User: How does a binder grip a site made mostly of loops, where small hydrophobic patches lie among exposed backbone and polar side chains? The target is a PEP-utilising enzyme mobile domain-containing protein from the Terrabacteria group, and the design is a 93-residue minibinder.

Target sequence: MGCALSADIKGFAGAAGVVTGRVRVIFSADNAEELQPGEILCAPATNIGWTVIFPRAAAIITDIGAPLSHAAIVAREFGIPAVVGCGNATTVLKTGDLVAVDGAKGTVTLIEEKTSP

Starting binder: SSEELERLLEELIRLAEQGDFEEIIRILQNERKLNMLIDFSREMESENQARAVIRILRKVANAKSPDELSEEEKVMAHHAFEMILWVLEQAMQ

Co-folded model of the target and the binder:
Amino acid sequence: MGCALSADIKGFAGAAGVVTGRVRVIFSADNAEELQPGEILCAPATNIGWTVIFPRAAAIITDIGAPLSHAAIVAREFGIPAVVGCGNATTVLKTGDLVAVDGAKGTVTLIEEKTSP
Amino acid sequence: SSEELERLLEELIRLAEQGDFEEIIRILQNERKLNMLIDFSREMESENQARAVIRILRKVANAKSPDELSEEEKVMAHHAFEMILWVLEQAMQ
Repeated sequence: MGCALSADIKGFAGAAGVVTGRVRVIFSADNAEELQPGEILCAPATNIGWTVIFPRAAAIITDIGAPLSHAAIVAREFGIPAVVGCGNATTVLKTGDLVAVDGAKGTVTLIEEKTSP
Repeated sequence: SSEELERLLEELIRLAEQGDFEEIIRILQNERKLNMLIDFSREMESENQARAVIRILRKVANAKSPDELSEEEKVMAHHAFEMILWVLEQAMQ
């Protein structure tokens, strides 16, 4: 198994769905366009100014947010998984991390890559 | 009381929607009100959630003016109030 601090991150179930993908950690709406299509967005919080990039996201992860927050509602409308209100997601995850997001369970699991070319 | 805390959170959320962070700061500088929010935030399901919420509450309470808060911090504060309210309403059921 991984280390004792494996990256099982827990938040609220924002929008159901399961996806695996690369994380991009973005702290400001001004940098939201750095999100590449198919990446998983990890941000401290989001608002309407971030909505333009939600269609690119494979999933949404936030540190602060409630299940009925704007991010969760919009994620459900686009059919993408969301885990909100994790508390520590932006400090545990780094851009490029491979994660599994389960929006119904409200979990994010870091996938360790044991072999790299 | 739970009702007092609920009314406080609804007021903070309305002010955040209006962008009135001058008033939000004034409210959170009232030590009794700030402590009520912080104490309840410790009841969140995880310490990671509680710490994140408490950090932003204290950041706002320590600001001398809205100019000391970034737009991201204002967004985080707005979500923190909503998060506390959601938890409170679940506990009241």

Advisor: It has to cover the hydrophobic patches while finding partners for the polar groups it shields from water. All structures and binding outcomes here are computed, not measured.

The starting design uses two helices. From helix 4, Asn48, Gln49 and Ala52 meet the target's Ile64 and its loop from Gly85 to Asn88. From helix 5, Glu72, Val75, Met76, His79, Met83 and Trp86 run across the site, from the target's Ser28 to its Phe12 and Pro67. Each mutant is compared with the template, the best design so far.

User: What is the verdict on valine in place of the binder's Met76?

Advisor: Neutral; predicted binding is flat. Methionine rests against the target's Pro44 and Ile64, while the shorter valine reaches only Ile64. The binder's Val75 also loses the target's Ala45, and its His79 loses Gly65. These contacts appear dispensable, but nothing is gained, so the template stays.

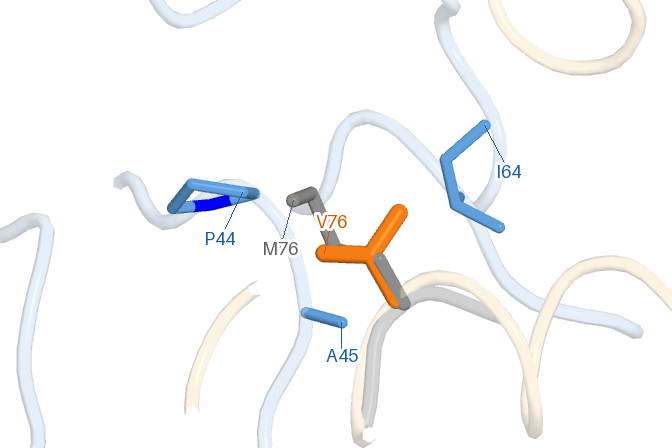
Valine in place of Met76 near the target's Pro44, Ala45 and Ile64, with the old side chain gray, the new one orange and target residues blue. The close-ups each come from a single predicted structure, whose polar contacts are dashed; the text counts only contacts that most of the models share.

User: Is the binder worse with arginine in place of its Glu72?

Advisor: Yes, it is predicted to bind far worse. Glutamate lies against the target's Ser28 and hydrogen-bonds to it, whereas arginine leaves Ser28 and leans on Pro44. The lost bond need not be the cause, since a longer, positively charged side chain may itself fit poorly here.

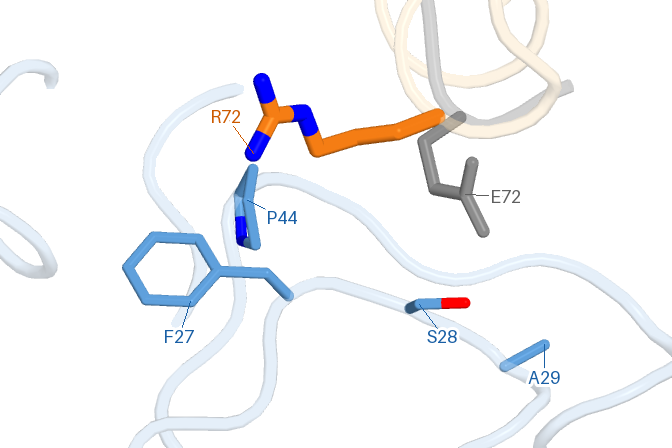
Arginine in place of Glu72, with the target's Phe27, Ser28, Ala29 and Pro44.

User: Do we lose affinity with tyrosine in place of the binder's Gln49?

Advisor: Yes, predicted affinity falls sharply. Glutamine makes a hydrogen bond to the backbone of the target's Gly85. With tyrosine, the modelled binding arrangement is too uncertain to read contacts from. A rigid ring may be a poor stand-in for a flexible amide beside this loop.

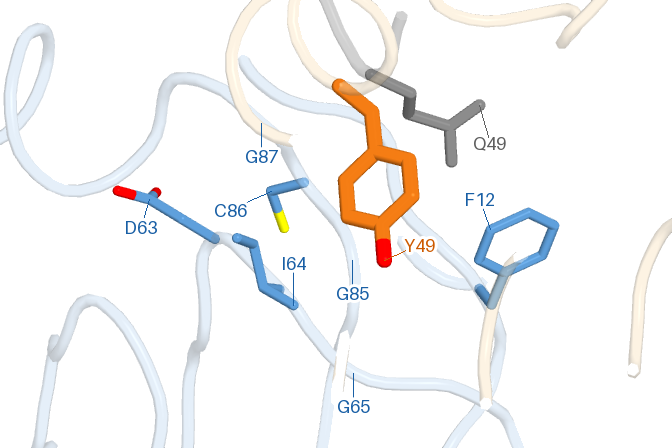
Tyrosine in place of Gln49, with the target's Phe12, Ile64, Gly85 and Gly87.

User: How would you judge glutamate in place of the binder's Met83?

Advisor: Unfavourable; predicted binding goes down. Methionine nestles among the target's Phe12, Ile64, Gly65 and Gly85. Glutamate keeps Phe12 and hydrogen-bonds to the Gly65 backbone, but gives up the rest of that packing. The binder's Gln49 gains packing against Phe12 and Gly85, while its His79 loses Gly65. One hydrogen bond probably cannot repay the cost of putting a charge in this largely nonpolar spot.

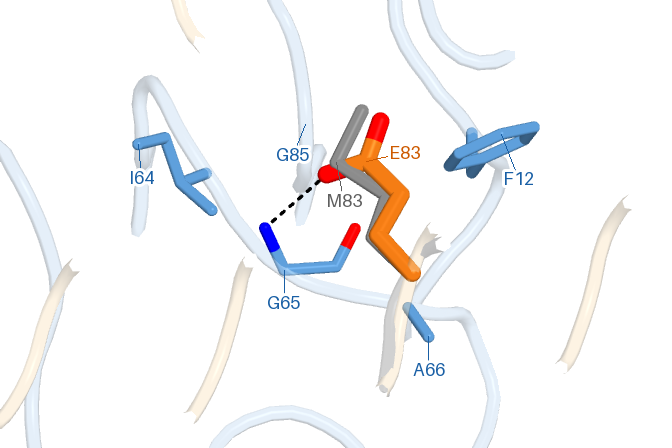
Glutamate in place of Met83, with the target's Phe12, Ile64, Gly65 and Gly85.

User: Does aspartate in place of the binder's Glu73 make it a worse binder?

Advisor: Yes, it is predicted to bind worse. Neither residue makes a lasting contact with the target, so the contacts do not explain the drop. Aspartate is generally less suited to helices, but an effect on helix 5 is only a guess.

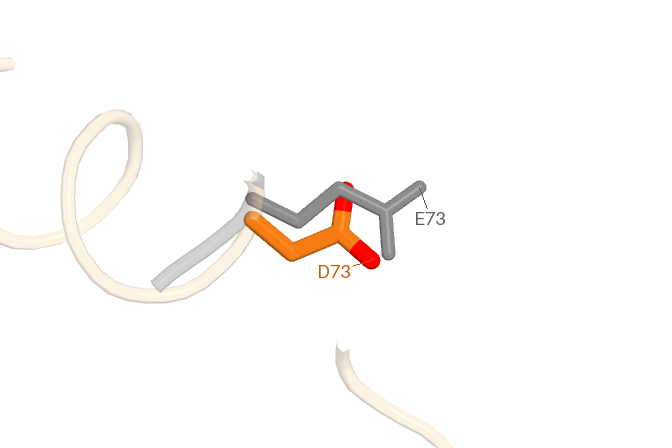
Aspartate in place of Glu73, with no target residue near enough to show.

User: If we put serine in place of the binder's Gln49, do we lose affinity?

Advisor: Yes, the predicted loss is large. As with tyrosine, no reliable bound arrangement emerges, so the fate of the bond to the target's Gly85 is unclear. Since a small side chain also fares badly, excess bulk cannot be the whole explanation at this position.

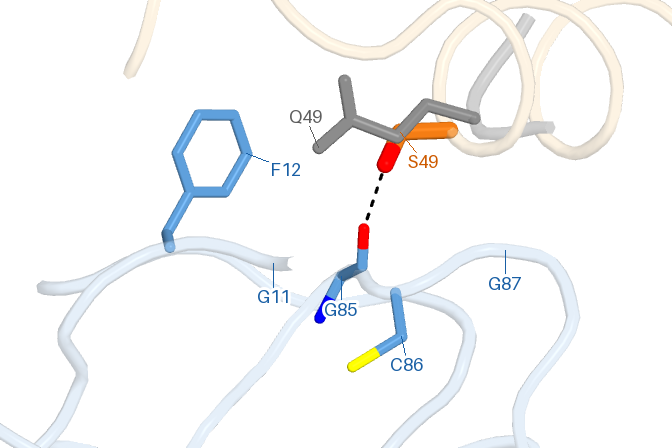
Serine in place of Gln49, with the target's Phe12, Gly85, Cys86 and Gly87.

User: What verdict would you give tyrosine in place of the binder's Trp86?

Advisor: Favourable; predicted binding goes up. Tryptophan sits against the target's Phe12 and Pro67, and tyrosine keeps both while adding Ala66. Aromatic rings generally pair well with phenylalanine and proline, and a single ring may settle into this patch more closely than a fused pair. This mutant becomes the template.

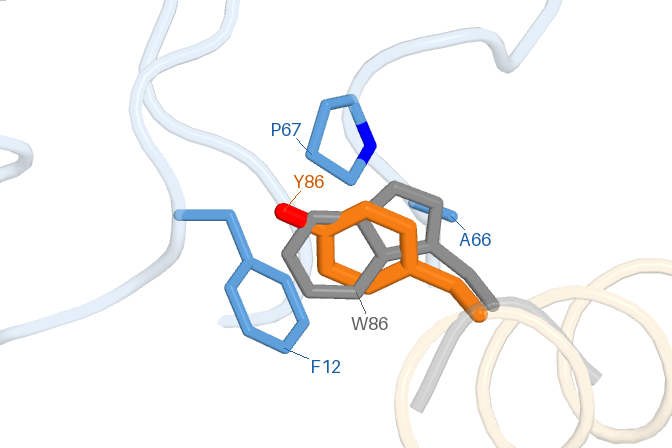
Tyrosine in place of Trp86, with the target's Phe12, Ala66 and Pro67.

User: Is binding worse than the new template's with alanine in place of the binder's Val75?

Advisor: No, it is predicted to be about the same. In this template valine touches the target's Asn47, and alanine does too. A hydrogen bond also appears between the binder's Glu82 and the target's Ser69, without a net benefit. Valine's extra bulk seems unnecessary, but the template keeps it.

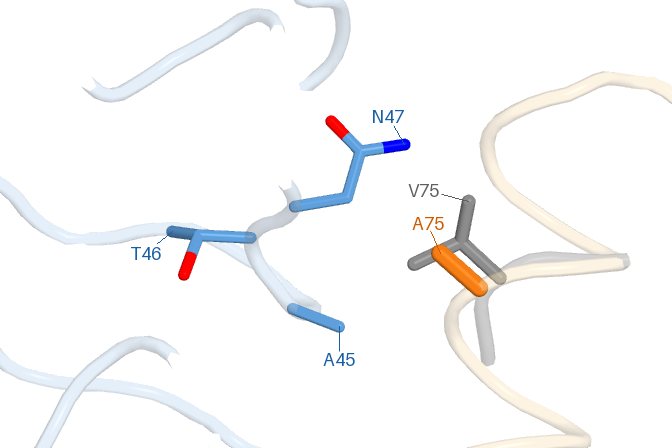
Alanine in place of Val75, with the target's Ala45, Thr46 and Asn47.

User: With Tyr86 now present, does serine in place of the binder's Gln49 cost affinity?

Advisor: Yes, predicted affinity again falls steeply. This time serine does hydrogen-bond to the backbone of the target's Gly85, as glutamine does, while the binder's Met83 trades the target's Phe12 for Ala66. The bond alone is evidently not enough. Glutamine's length may let it form while the neighbouring helix stays well seated.

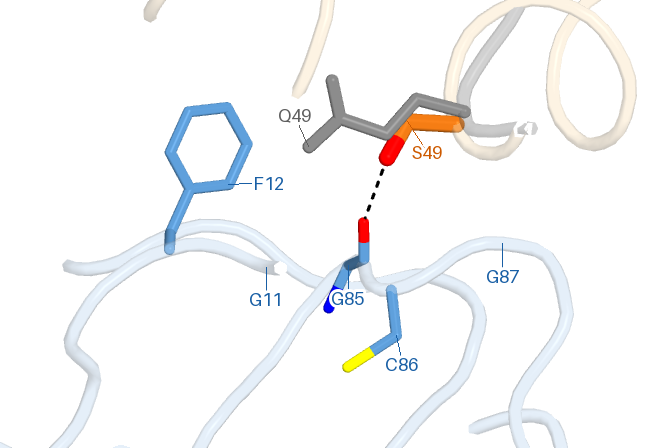
Serine in place of Gln49, with the target's Gly11, Phe12, Gly85 and Gly87.

User: What is your verdict on glutamine in place of the binder's Glu72?

Advisor: Neutral; computed binding is level, and the template is unchanged. Glutamine lets go of the target's Ser28 and hydrogen-bonds to the Ala45 backbone instead. Neither the negative charge nor the Ser28 bond seems essential, which suggests that arginine's trouble comes from its own size or charge.

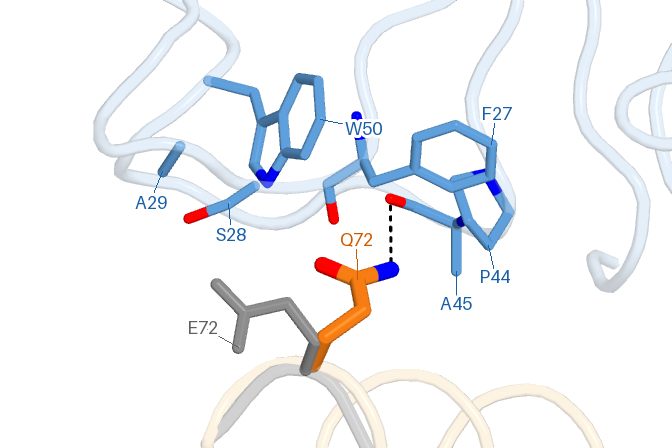
Glutamine in place of Glu72, with the target's Ser28, Pro44 and Ala45.

User: Is the binder worse with glutamate in place of its His79?

Advisor: No, it is predicted to bind far better. Histidine lies against the target's Ala45, Ile64 and Gly65 and hydrogen-bonds to the Thr46 backbone. Glutamate keeps Ala45 and Ile64, drops the other two and hydrogen-bonds to Ser69. Its methylene groups can cover nonpolar surface while its carboxylate finds a polar partner, which plausibly explains the gain.

The binder's Glu72 also ends up near the target's Asp30, a like-charge pairing that would normally repel. Even so, this mutant becomes the template, carrying Glu79 and Tyr86.

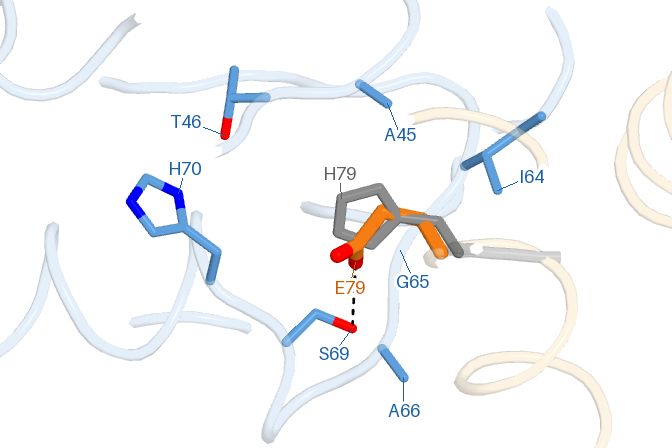
Glutamate in place of His79, with the target's Ala45, Thr46, Ile64 and Ser69.

User: Do we lose affinity with tryptophan in place of the binder's Phe21?

Advisor: No, predicted affinity is kept. This position is on helix 2, where neither ring has a consistent contact with the target. The larger ring seems tolerated but is not adopted.

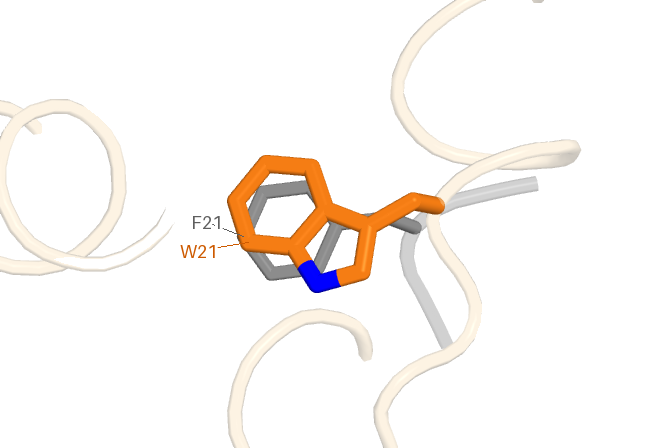
Tryptophan in place of Phe21, with no target residue close enough to draw.

User: How would you rate leucine in place of the binder's Gln49?

Advisor: Unfavourable; predicted binding declines. Leucine touches the target's Gly85 but cannot hydrogen-bond to its backbone. The binder's Met83 also loses the target's Ile64 and Gly85 while picking up Ala66. Taken with serine and tyrosine, this suggests that the position needs glutamine's combination of reach, slenderness and a polar tip.

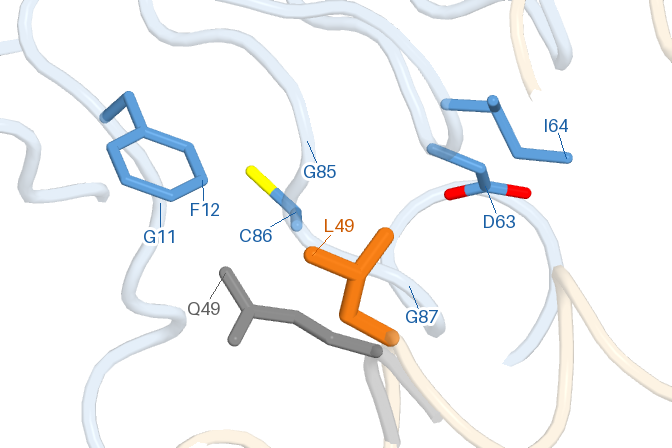
Leucine in place of Gln49, with the target's Phe12, Ile64, Gly85 and Gly87.

User: Does phenylalanine in place of the binder's Tyr86 leave it worse than the template?

Advisor: No, it is expected to bind about equally well. Both rings contact the target's Phe12, Ala66 and Pro67. The hydroxyl therefore seems to add little, and the advantage over tryptophan probably comes from ring shape. Tyrosine stays.

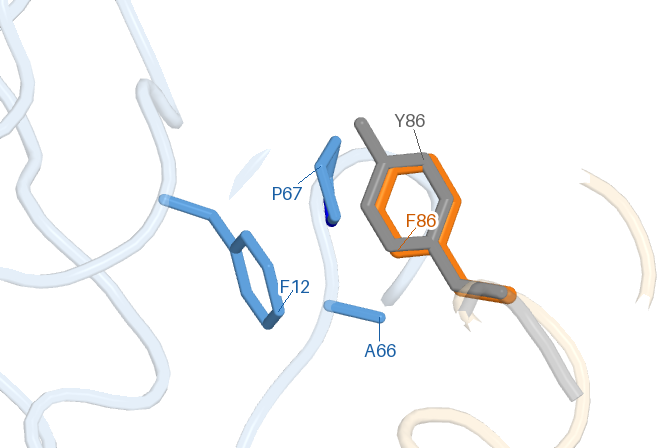
Phenylalanine in place of Tyr86, with the target's Phe12, Ala66 and Pro67.

User: On the present template, do we lose affinity with aspartate in place of the binder's Glu73?

Advisor: No, predicted affinity holds, and the template keeps glutamate. Again neither residue engages the target steadily. The penalty seen in the starting design does not recur, and the contacts do not say why, so it is weak grounds for a rule.

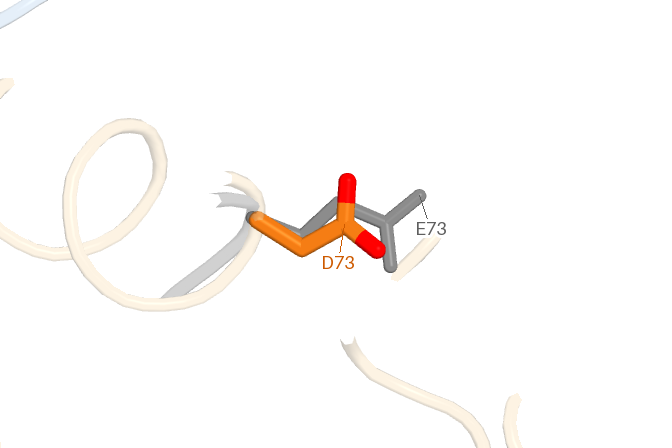
Aspartate in place of Glu73, shown without target residues because none is nearby.

User: What is the verdict on glutamate in place of the binder's Arg42?

Advisor: Neutral; predicted binding is steady. The substitution reverses a charge on helix 3, but neither side chain has a regular partner on the target, which probably explains the indifference. Arginine stays.

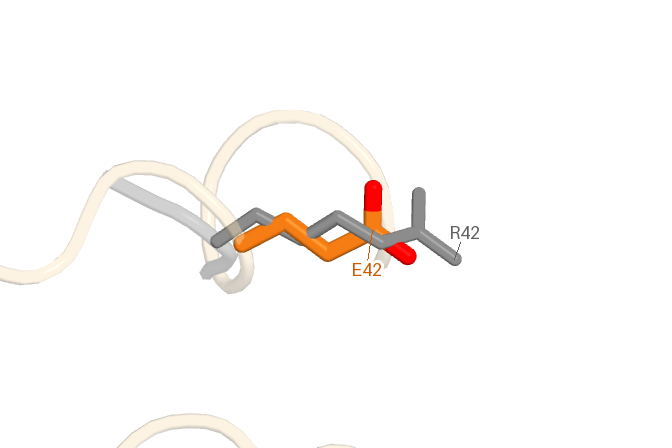
Glutamate in place of Arg42, with no target residue within drawing range.

User: Is the binder worse with aspartate in place of its own Asn30?

Advisor: No, modelled binding is much the same. This loop position makes no persistent target contact before or after, so the added charge appears to have little to act on. The template is unchanged.

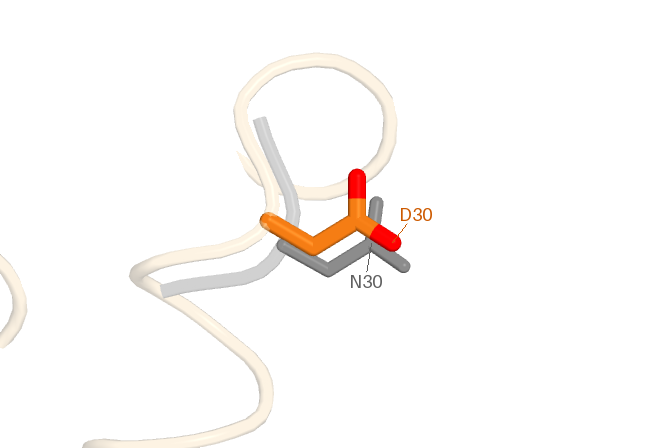
Aspartate in place of the binder's Asn30, with no target residue close enough to appear.

User: If we put methionine in place of the binder's Leu37, do we lose affinity?

Advisor: No, affinity is predicted to be retained. One hydrophobic side chain replaces another on helix 3, and neither keeps contact with the target. Leucine remains.

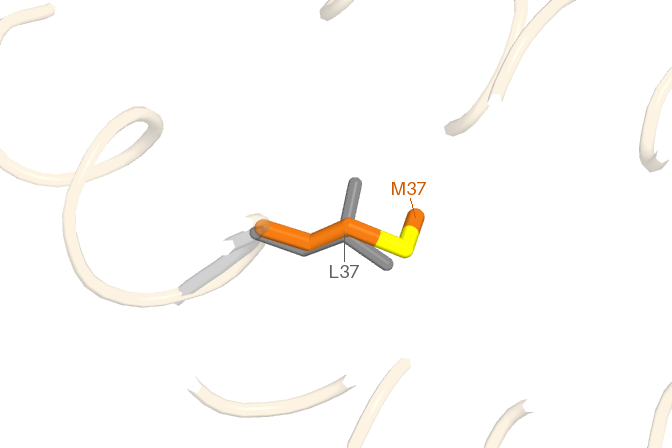
Methionine in place of Leu37, with no target residue near enough to include.

User: What verdict would you give asparagine in place of the binder's Met83?

Advisor: Strongly unfavourable; predicted binding drops a long way. Methionine fits against the target's Phe12, Ile64, Gly65 and Gly85, whereas the shorter asparagine only grazes Phe12, Ile64, Gly65 and Ala66. The binder's Gln49 gains a contact with Phe12, without making up the loss. Both polar replacements give up packing, so this spot seems to need a long nonpolar side chain.

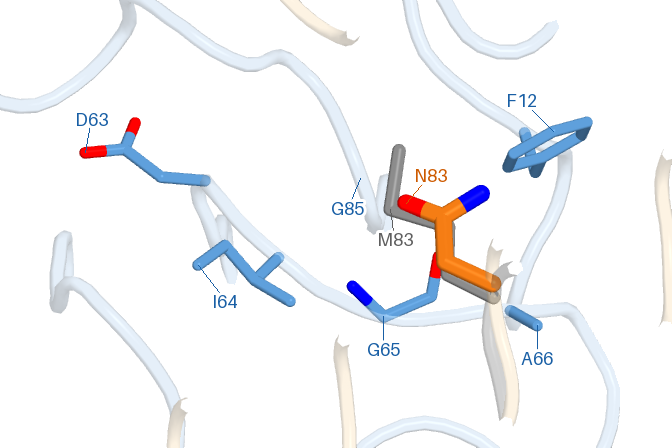
Asparagine in place of Met83, with the target's Phe12, Ile64, Gly65, Ala66 and Gly85.

User: Which design comes out best overall?

Advisor: The one with tyrosine in place of Trp86 and glutamate in place of His79. It is predicted to bind far better than the starting design, and its interface is modelled with confidence.

Final binder: SSEELERLLEELIRLAEQGDFEEIIRILQNERKLNMLIDFSREMESENQARAVIRILRKVANAKSPDELSEEEKVMAHEAFEMILYVLEQAMQ

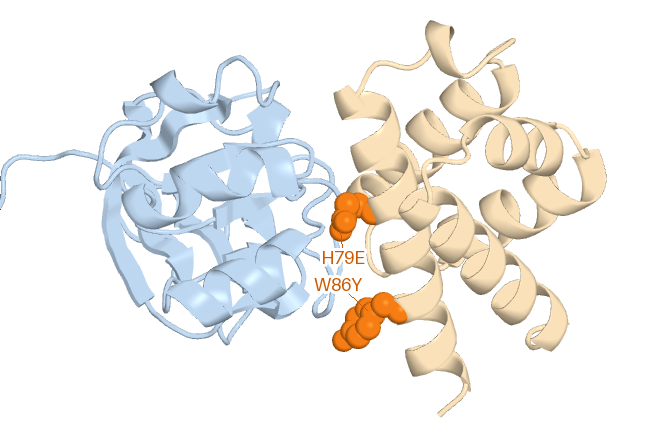
The whole final complex, with the target pale blue, the binder pale orange and the side chains that differ from the start as orange spheres.

User: What does this target want from a binder?

Advisor: The predictions favour particular chemistry at four binder positions. At 49, they favour glutamine reaching the backbone of the target's Gly85. At 79, they favour glutamate lying across Ala45 and Ile64 and bonding to Ser69. At 83, they favour methionine packed among Phe12, Ile64, Gly65 and Gly85. At 86, they favour a single aromatic ring, tyrosine or phenylalanine, against Phe12, Ala66 and Pro67.

The binder's other contact positions seem more forgiving: 72 accepts glutamate or glutamine, 75 valine or alanine, and 76 methionine or valine. Its Asn48 and Ala52 also touch the target, but their preferences are untested. Substitutions away from the interface bring no predicted gain.

The predictions argue against arginine at binder position 72, against serine, leucine or tyrosine at 49, and against glutamate or asparagine at 83. They favour hydrogen bonds that come with good packing, and disfavour those made at its expense.